The target is a deazaflavin-dependent oxidoreductase of the nitroreductase family, from Actinomycetes: MTVVDIRETNRRVIEQFRAGGEVEGMHRERLALLTTTGRLSGEPRTVPMMVHRDGERWLVVASNIGAPHHPDWYLNLEADSRVRVEVDGRSFDAEALPLLGADYVRTWTELEKEYPFLADHQAKARQARRVIPIVELSEED

The starting design is a 79-residue minibinder: MEEAIEILKEILELVFKHRDNIGLEVLSVKEGIYFFLKFNNEKLGESYTVNFFVHVKDDPEEAAEELLEIVEDFVKSIQ

Computed backbone of the complex, before any changes:
Amino acid sequence: MTVVDIRETNRRVIEQFRAGGEVEGMHRERLALLTTTGRLSGEPRTVPMMVHRDGERWLVVASNIGAPHHPDWYLNLEADSRVRVEVDGRSFDAEALPLLGADYVRTWTELEKEYPFLADHQAKARQARRVIPIVELSEED
Amino acid sequence: MEEAIEILKEILELVFKHRDNIGLEVLSVKEGIYFFLKFNNEKLGESYTVNFFVHVKDDPEEAAEELLEIVEDFVKSIQ
């Protein structure tokens, strides 16, 4: 019998990603590590996630697979928008900027075309009146 | 529906009264209406967003009441 420990899985993915090799059947080019400041602990929290390149913008989607609440990393970046990003062989500081208004709607429409499963996640989240955030990771100069 | 409209009027009155601290965009799409709120408390240095969606199949009075509570909670936080 196998007990799934998401923290251990994330730890293993992070190690593999930083080592520069293969990451458990994932497309490395679509993966990023996002480090936020824990809103309660003040400690750095690193989470692997899918990332999307939209022209010059790096985008992450706080889908939480359609759960009724935002993932902790999103709540952390709402409290402190300064984040660290590891993607595409680079590591940089960024400001995390949730998309709003027409930019949100347009971008969500484009993301659904690229990642059809997001439509199901949003429909599920809507049952709890949750709108799945899209966050731009804007590199600090 | 009439009750939802009256609640929406109250929401808009609060948004206007506190317009230096509340941004609002309302966008209609085929599936419903988005309310994009940006809340800014300059005294505390806090700024955050709330994206709220009312689906065409939702109970409009319940949705309006939920949205009013969100706005009222922010207004209380800046008093």

The binder's three-stranded sheet lies over a largely nonpolar patch formed by target Leu100, Gly101, Ala102, Tyr104, Val105 and Val131. Beside it stand target Arg126 and Arg129, the latter salt-bridged to binder Asp58 and Glu66. All structures and binding effects are computed, not measured. Replacements are made in the binder, always on the best design so far, termed the parent sequence.

The first mutant is p.Glu25Ile/p.Asn51Met. Glu25 grazes target Gly101 and Ala102, while Asn51 rests on Val131. Predicted binding moves upward, and both replacements are kept. Ile25 settles against Gly101, and Met51 reaches target Tyr104, Val131 and Pro133, although binder Leu27 leaves Ala102. Nonpolar side chains probably suit this patch better than polar ones.

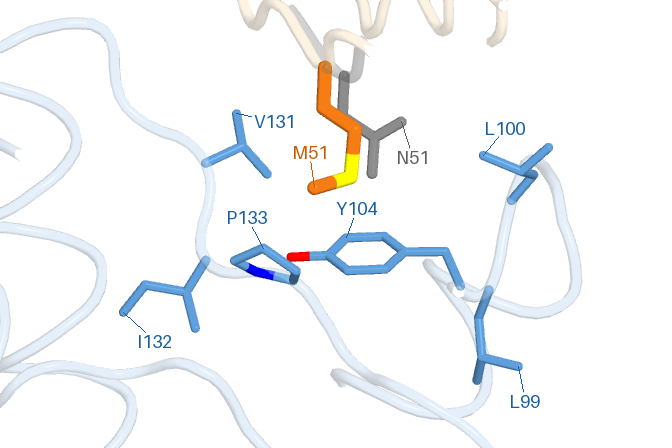
Replacement p.Asn51Met, with the old side chain gray, the new one orange, and target residues including Tyr104, Val131 and Pro133 blue. Each close-up shows one of several predicted models, with close polar atoms joined by dashes; some don't hold up in repeat predictions, and the text doesn't count them.

In p.Phe36Tyr/p.Ala63Phe, the outgoing Phe36 covers target Leu100, Gly101 and Tyr104 from the second strand, and helical Ala63 just reaches Arg129. The interface is predicted to become far weaker, so the parent sequence stands. No reliable pose emerges; a buried hydroxyl at 36 or crowding at 63 could be responsible.

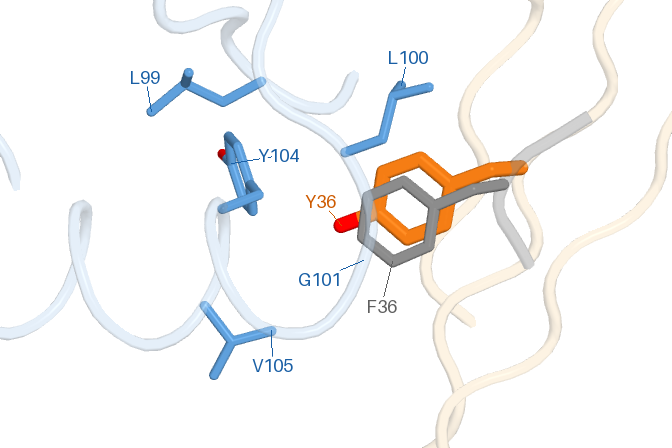
Replacement p.Phe36Tyr beside target Leu100, Gly101 and Tyr104.

Mutant p.Phe36Gln/p.Ser47Ala/p.Glu66Asp changes the same ring, a serine skimming target Glu78, and an acid paired with Arg129. The modelled hold is looser, and the mutant is discarded. Gln36 keeps Leu100 and hydrogen-bonds to the Gly101 backbone but loses Tyr104, while binder Phe53 loses a backbone hydrogen bond to Arg129. Ala47 and Asp66 preserve their contacts, making lost aromatic packing a likely cause.

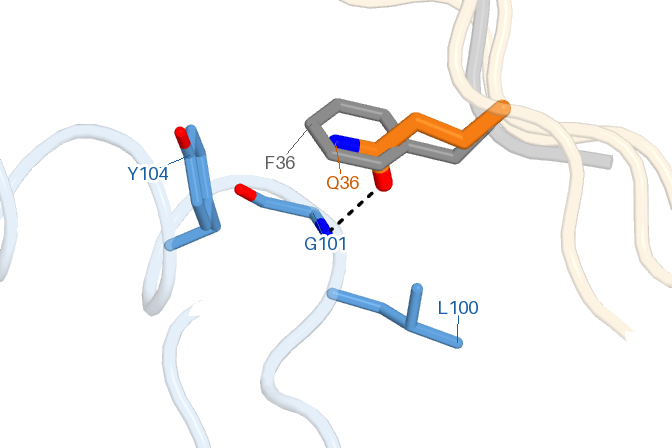
Replacement p.Phe36Gln with target Leu100, Gly101 and Tyr104.

Before p.Leu27Val/p.Tyr48Phe, Leu27 lies against target Val105 and Tyr48 brushes target Glu78. The change is computed to enhance affinity and enters the parent sequence. Val27 meets both Gly101 and Val105, whereas Phe48 remains marginal. A compact, strand-favoring valine may seat the sheet more closely.

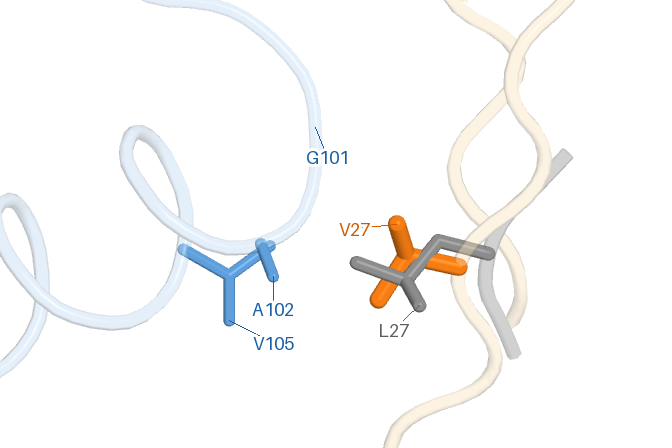
Replacement p.Leu27Val near target Gly101, Ala102 and Val105.

Mutant p.Tyr34Phe/p.Met51Tyr/p.Ala63Glu alters a tyrosine on target Tyr104 and Val105, the methionine spanning Tyr104, Val131 and Pro133, and the alanine near Arg129. It is expected to bind far less tightly and is dropped. Its placement is uncertain, though a rigid ring may fit poorly where flexible Met51 sits.

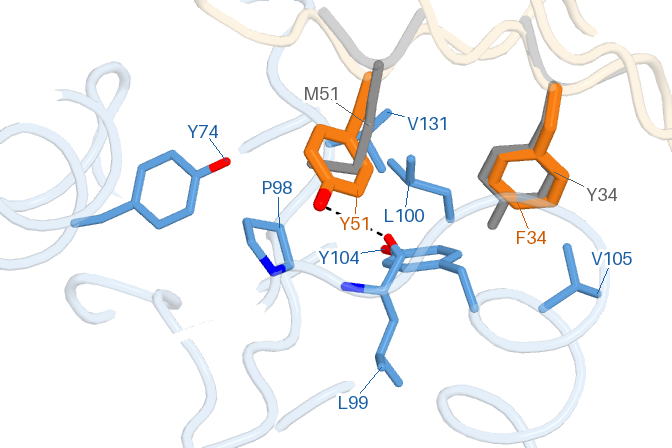
Replacements p.Tyr34Phe/p.Met51Tyr among target Tyr104, Val105 and Val131.

With p.Tyr34Lys/p.Ser47Asn, the ring on target Tyr104 and Val105 changes alongside the serine near target Glu78. This is a far weaker predicted binder than the parent sequence, which is retained. No dependable complex is obtained, but lysine plausibly brings charge where the flat face of tyrosine fits better.

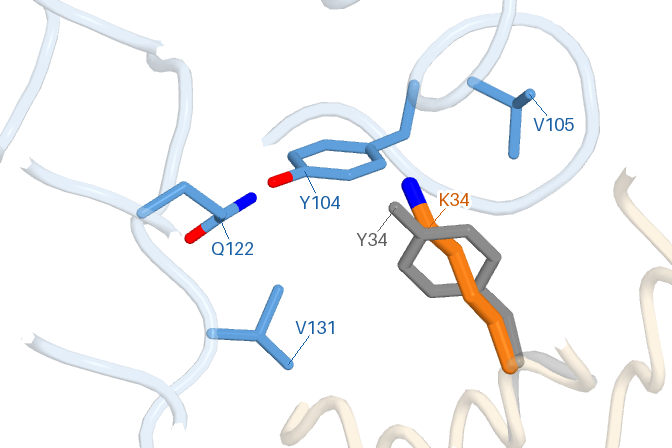
Replacement p.Tyr34Lys, overlaid on the parent's pose, with target Tyr104 and Val105.

In p.Ile25Ala/p.Tyr34Trp, the outgoing isoleucine touches target Gly101, and the tyrosine touches Tyr104 and Val105. Computed binding moves steeply downward, and neither replacement is kept. Without a trustworthy pose, lost packing at 25 and excess bulk at 34 remain conjectures.

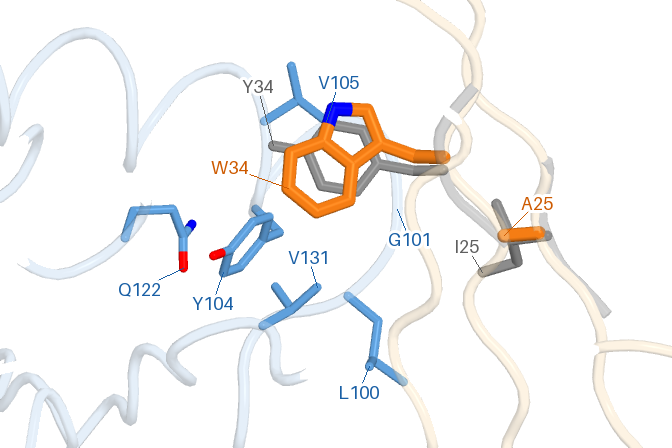
Replacements p.Ile25Ala/p.Tyr34Trp near target Gly101, Tyr104 and Val105.

Mutant p.Phe36Tyr/p.Asp58Gln/p.Glu66Gln adds a hydroxyl to the ring over target Leu100, Gly101 and Tyr104 and neutralizes two partners of Arg129. The modelled interface becomes far weaker, leaving the parent sequence in place. The binder cannot be placed reliably, as in the earlier mutant containing Tyr36, which casts suspicion on the hydroxyl, although lost charge may contribute.

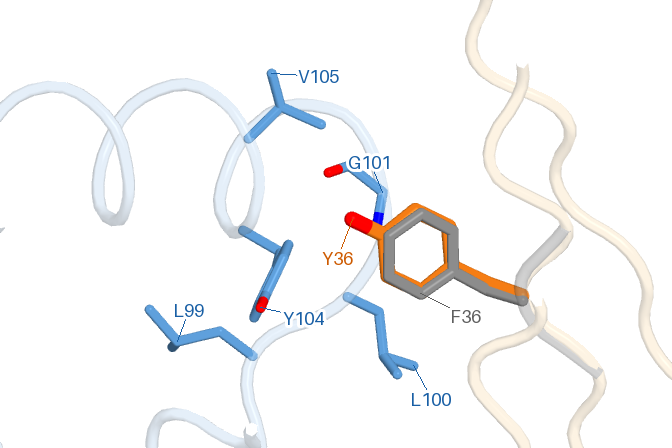
Replacement p.Phe36Tyr, superposed on the parent's pose, with target Leu100, Gly101 and Tyr104.

Before p.Phe53Leu/p.Glu66Arg, Phe53 leans on target Arg126 and makes a backbone hydrogen bond to Arg129, the salt-bridge partner of binder Glu66. The predicted hold is about the same, and the parent sequence stays. Leu53 makes only glancing contacts, and Arg66 lies against Arg129 despite their like charges. A new salt bridge from binder Asp58 to Arg126 may compensate.

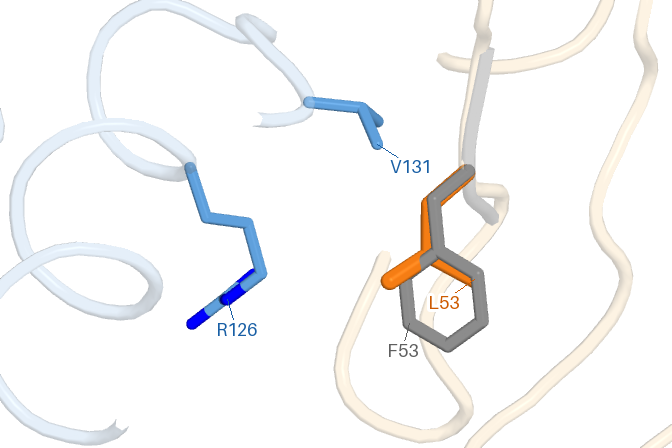
Replacement p.Phe53Leu beside target Arg126 and Val131.

Mutant p.Tyr34Phe/p.Phe36Leu changes two second-strand rings that together cover target Leu100, Gly101, Tyr104 and Val105. It is computed to reduce affinity greatly and is set aside. No convincing pose results. Both new residues are hydrophobic, suggesting that shape or the Tyr34 hydroxyl also matters.

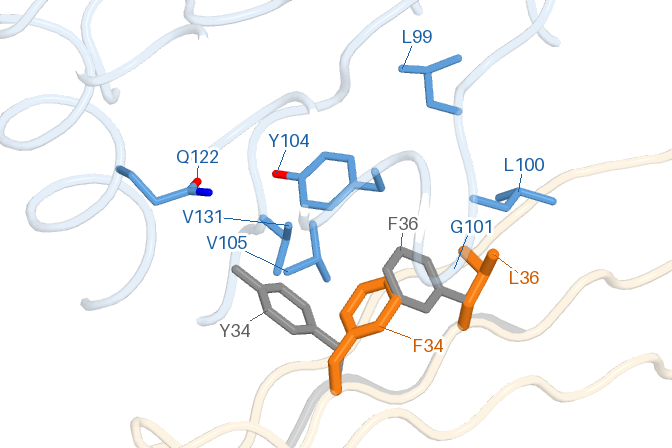
Replacements p.Tyr34Phe/p.Phe36Leu, laid onto the parent's pose, with target Leu100, Tyr104 and Val105.

In p.Glu46Arg/p.Phe48Tyr/p.Pro60Lys, Phe48 starts out grazing target Glu78, while Glu46 and Pro60 have no lasting contact. The mutant is expected to bind more tightly and becomes the parent sequence. Restored Tyr48 now rests on Glu78; Arg46 and Lys60 remain unengaged. Since an earlier gain accompanied removal of this tyrosine, context or a more favorable charge near Glu78 may be involved.

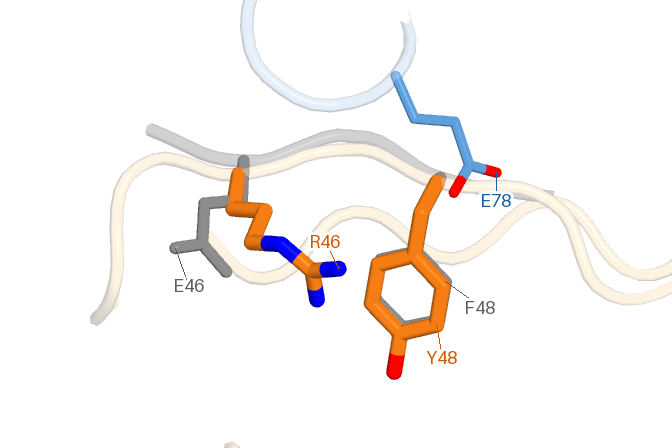
Replacements p.Glu46Arg/p.Phe48Tyr with target Glu78.

Mutant p.His18Tyr/p.Glu42Pro/p.His55Pro alters two loop residues lacking stable target contacts and a third-strand histidine on target Arg126. It is a stronger predicted binder than the parent sequence and succeeds it. Pro55 only skims Arg126, and binder Met51 leaves Tyr104, but binder Tyr34 gains Val131 and Arg46 meets target Ala79, hydrogen-bonding to its backbone. Tyr18 and Pro42 stay unengaged, so the benefit may be indirect, perhaps through stiffening by proline.

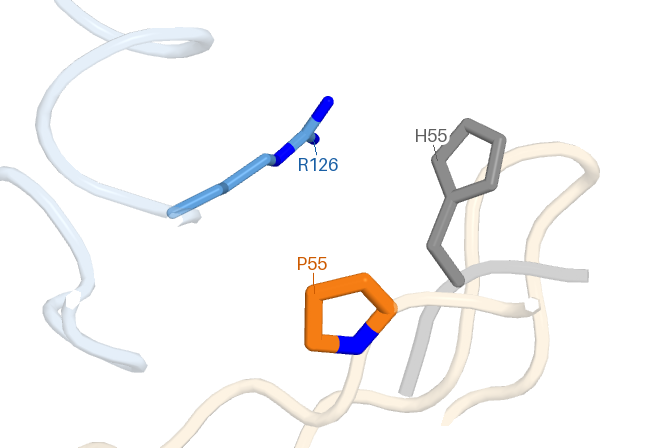
Replacement p.His55Pro beside target Arg126.

The third-strand residues changed in p.Arg46Ile/p.Met51Val/p.Phe53Trp contact, respectively, target Ala79, Val131 with Pro133, and Arg126 with Arg129. Predicted binding falls sharply, and the mutant is rejected. Trp53 keeps similar contacts, but Ile46 releases Ala79 and Val51 misses Pro133. Binder Val29, Tyr34 and Glu62 also lose packing. These losses seem to outweigh a new backbone hydrogen bond from binder Thr49 to target Glu78.

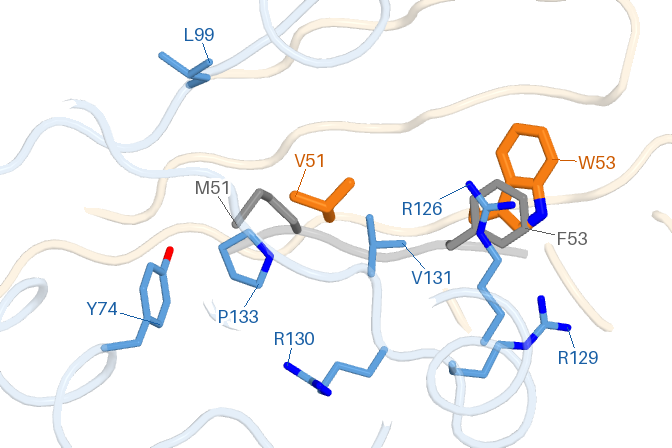
Replacements p.Met51Val/p.Phe53Trp among target Arg126, Arg129, Val131 and Pro133.

In p.Phe36Trp/p.Phe53Lys/p.Ala63Val, Phe36 starts on target Leu100, Gly101 and Tyr104, Phe53 lies on Arg126 and pairs its backbone with that of Arg129, and Ala63 rests against Arg129. The interface is predicted to become far weaker, and the parent sequence is unchanged. The complex is too uncertain for its contacts to be read. Tryptophan may overfill the space that phenylalanine occupies at 36, and Lys53 would bring positive charge toward both target arginines.

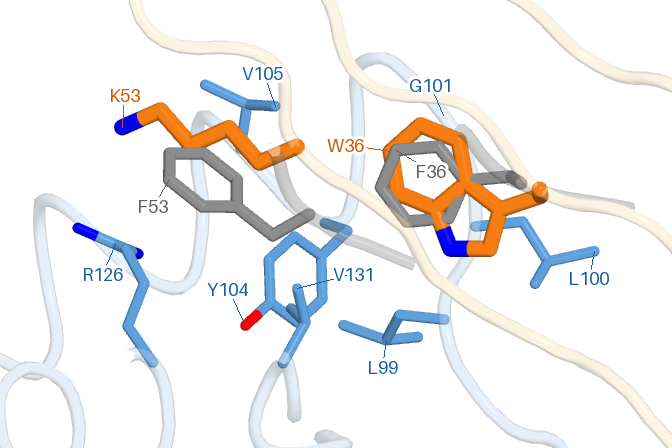
Replacements p.Phe36Trp/p.Phe53Lys with target Leu100, Gly101, Tyr104 and Arg126.

Before p.Thr49Tyr/p.Glu62Trp, Thr49 sits on target Leu100, and Glu62 lies along Arg129 in a salt bridge. The computed hold is far looser, so neither replacement survives. Tyr49 adds target Pro98 and a backbone hydrogen bond to target Glu78, yet Trp62 scarcely reaches Arg129, against which binder Glu66 now packs. The lost ion pair or added bulk may be to blame.

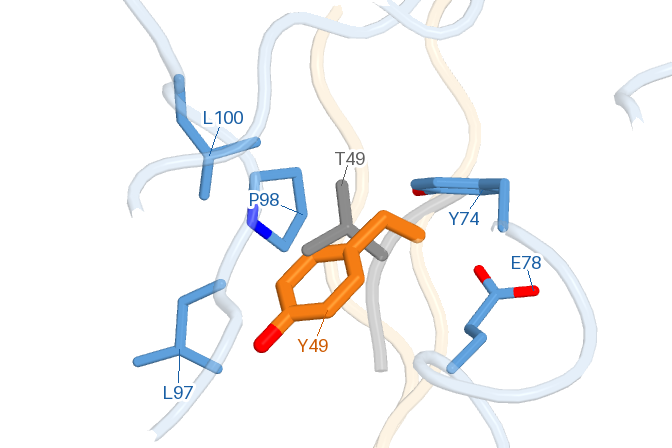
Replacement p.Thr49Tyr near target Glu78, Pro98 and Leu100.

Mutant p.Val29Glu/p.Tyr48Leu/p.Ala63Gly changes a first-strand valine on target Val105, the tyrosine on target Glu78 and the alanine on target Arg129. It is predicted to reduce affinity by a large margin and is not carried forward. Glu29 and Leu48 keep the same partners, while Gly63 all but loses Arg129. The contacts alone explain little, but a carboxylate against nonpolar Val105 would be costly to strip of water, and glycine may loosen the binder's second helix.

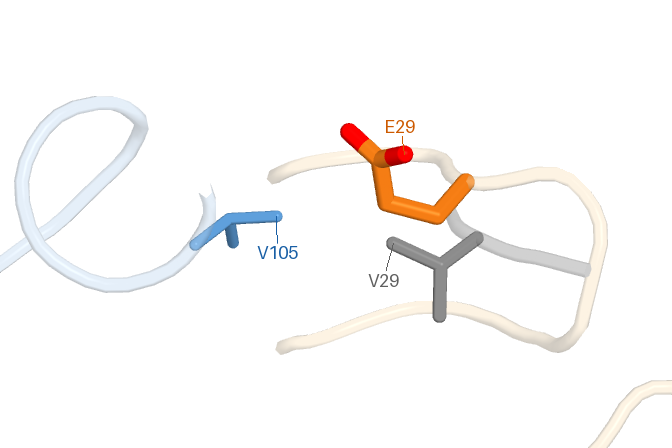
Replacement p.Val29Glu beside target Val105.

With p.Tyr48Arg/p.Thr49Val/p.Glu66Gln, the outgoing tyrosine rests on target Glu78, the threonine on target Leu100, and the glutamate forms an ion pair with target Arg129. The mutant is expected to bind about as tightly as the parent sequence, which remains. Arg48 and Val49 preserve those contacts, and Gln66 trades the salt bridge for a hydrogen bond. Valine has nearly the shape of threonine, and binder Asp58 and Glu62 may supply enough charge for Arg129.

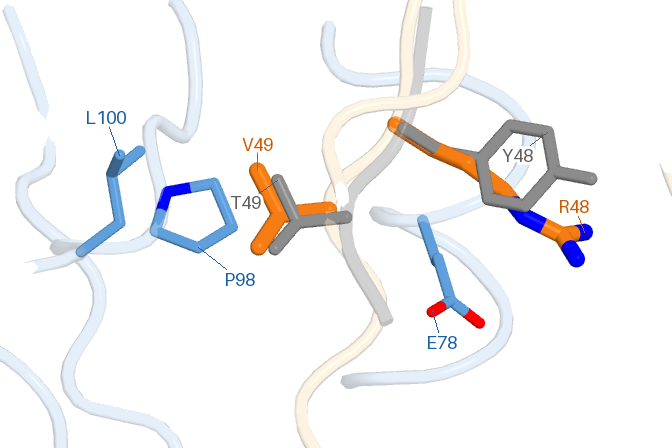
Replacements p.Tyr48Arg/p.Thr49Val near target Glu78, Pro98 and Leu100.

The best design overall is therefore the parent sequence left by p.His18Tyr/p.Glu42Pro/p.His55Pro. It also carries p.Glu25Ile/p.Leu27Val/p.Glu46Arg/p.Asn51Met/p.Pro60Lys, with position 48 back at its original tyrosine. Its interface is modelled with confidence, and it is predicted to bind far better than the starting design.

Its sequence is: MEEAIEILKEILELVFKYRDNIGLIVVSVKEGIYFFLKFNNPKLGRSYTVMFFVPVKDDKEEAAEELLEIVEDFVKSIQ

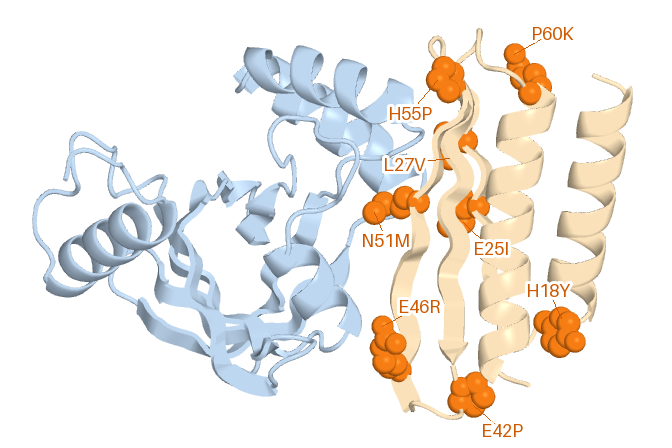
The whole final complex, with the target pale blue, the binder pale orange, and side chains that differ from the start as orange spheres.

The predictions favor a binder whose sheet fits the nonpolar patch closely. At its center, Phe36 covers target Leu100, Gly101 and Tyr104, while Tyr34 covers target Tyr104, Val105 and Val131 and hydrogen-bonds to Arg126. Every mutant altering either ring fares worse, even with another aromatic residue, although neither is ever changed alone. Around them, the preferred side chains are nonpolar or compact: isoleucine at 25, valines at 27 and 29 against target Val105, threonine or valine at 49 against target Leu100, and a flexible methionine at 51 reaching target Val131 and Pro133.

At the edges, the predictions favor polar complementarity. Binder Asp58, Glu62 and Glu66 surround target Arg129, which also meets Phe52, the small Ala63 and the backbone of Phe53, whose ring lies on target Arg126. Of these acids, Glu66 appears dispensable. On the other side, binder Arg46 and Tyr48 reach target Ala79 and Glu78, with some latitude at 48. Best avoided, with the caution that each appears only alongside other replacements, are changes to the central rings, charge at 29, a shorter or aromatic residue at 51, bulky rings at 49 and 62, and departures from alanine at 63.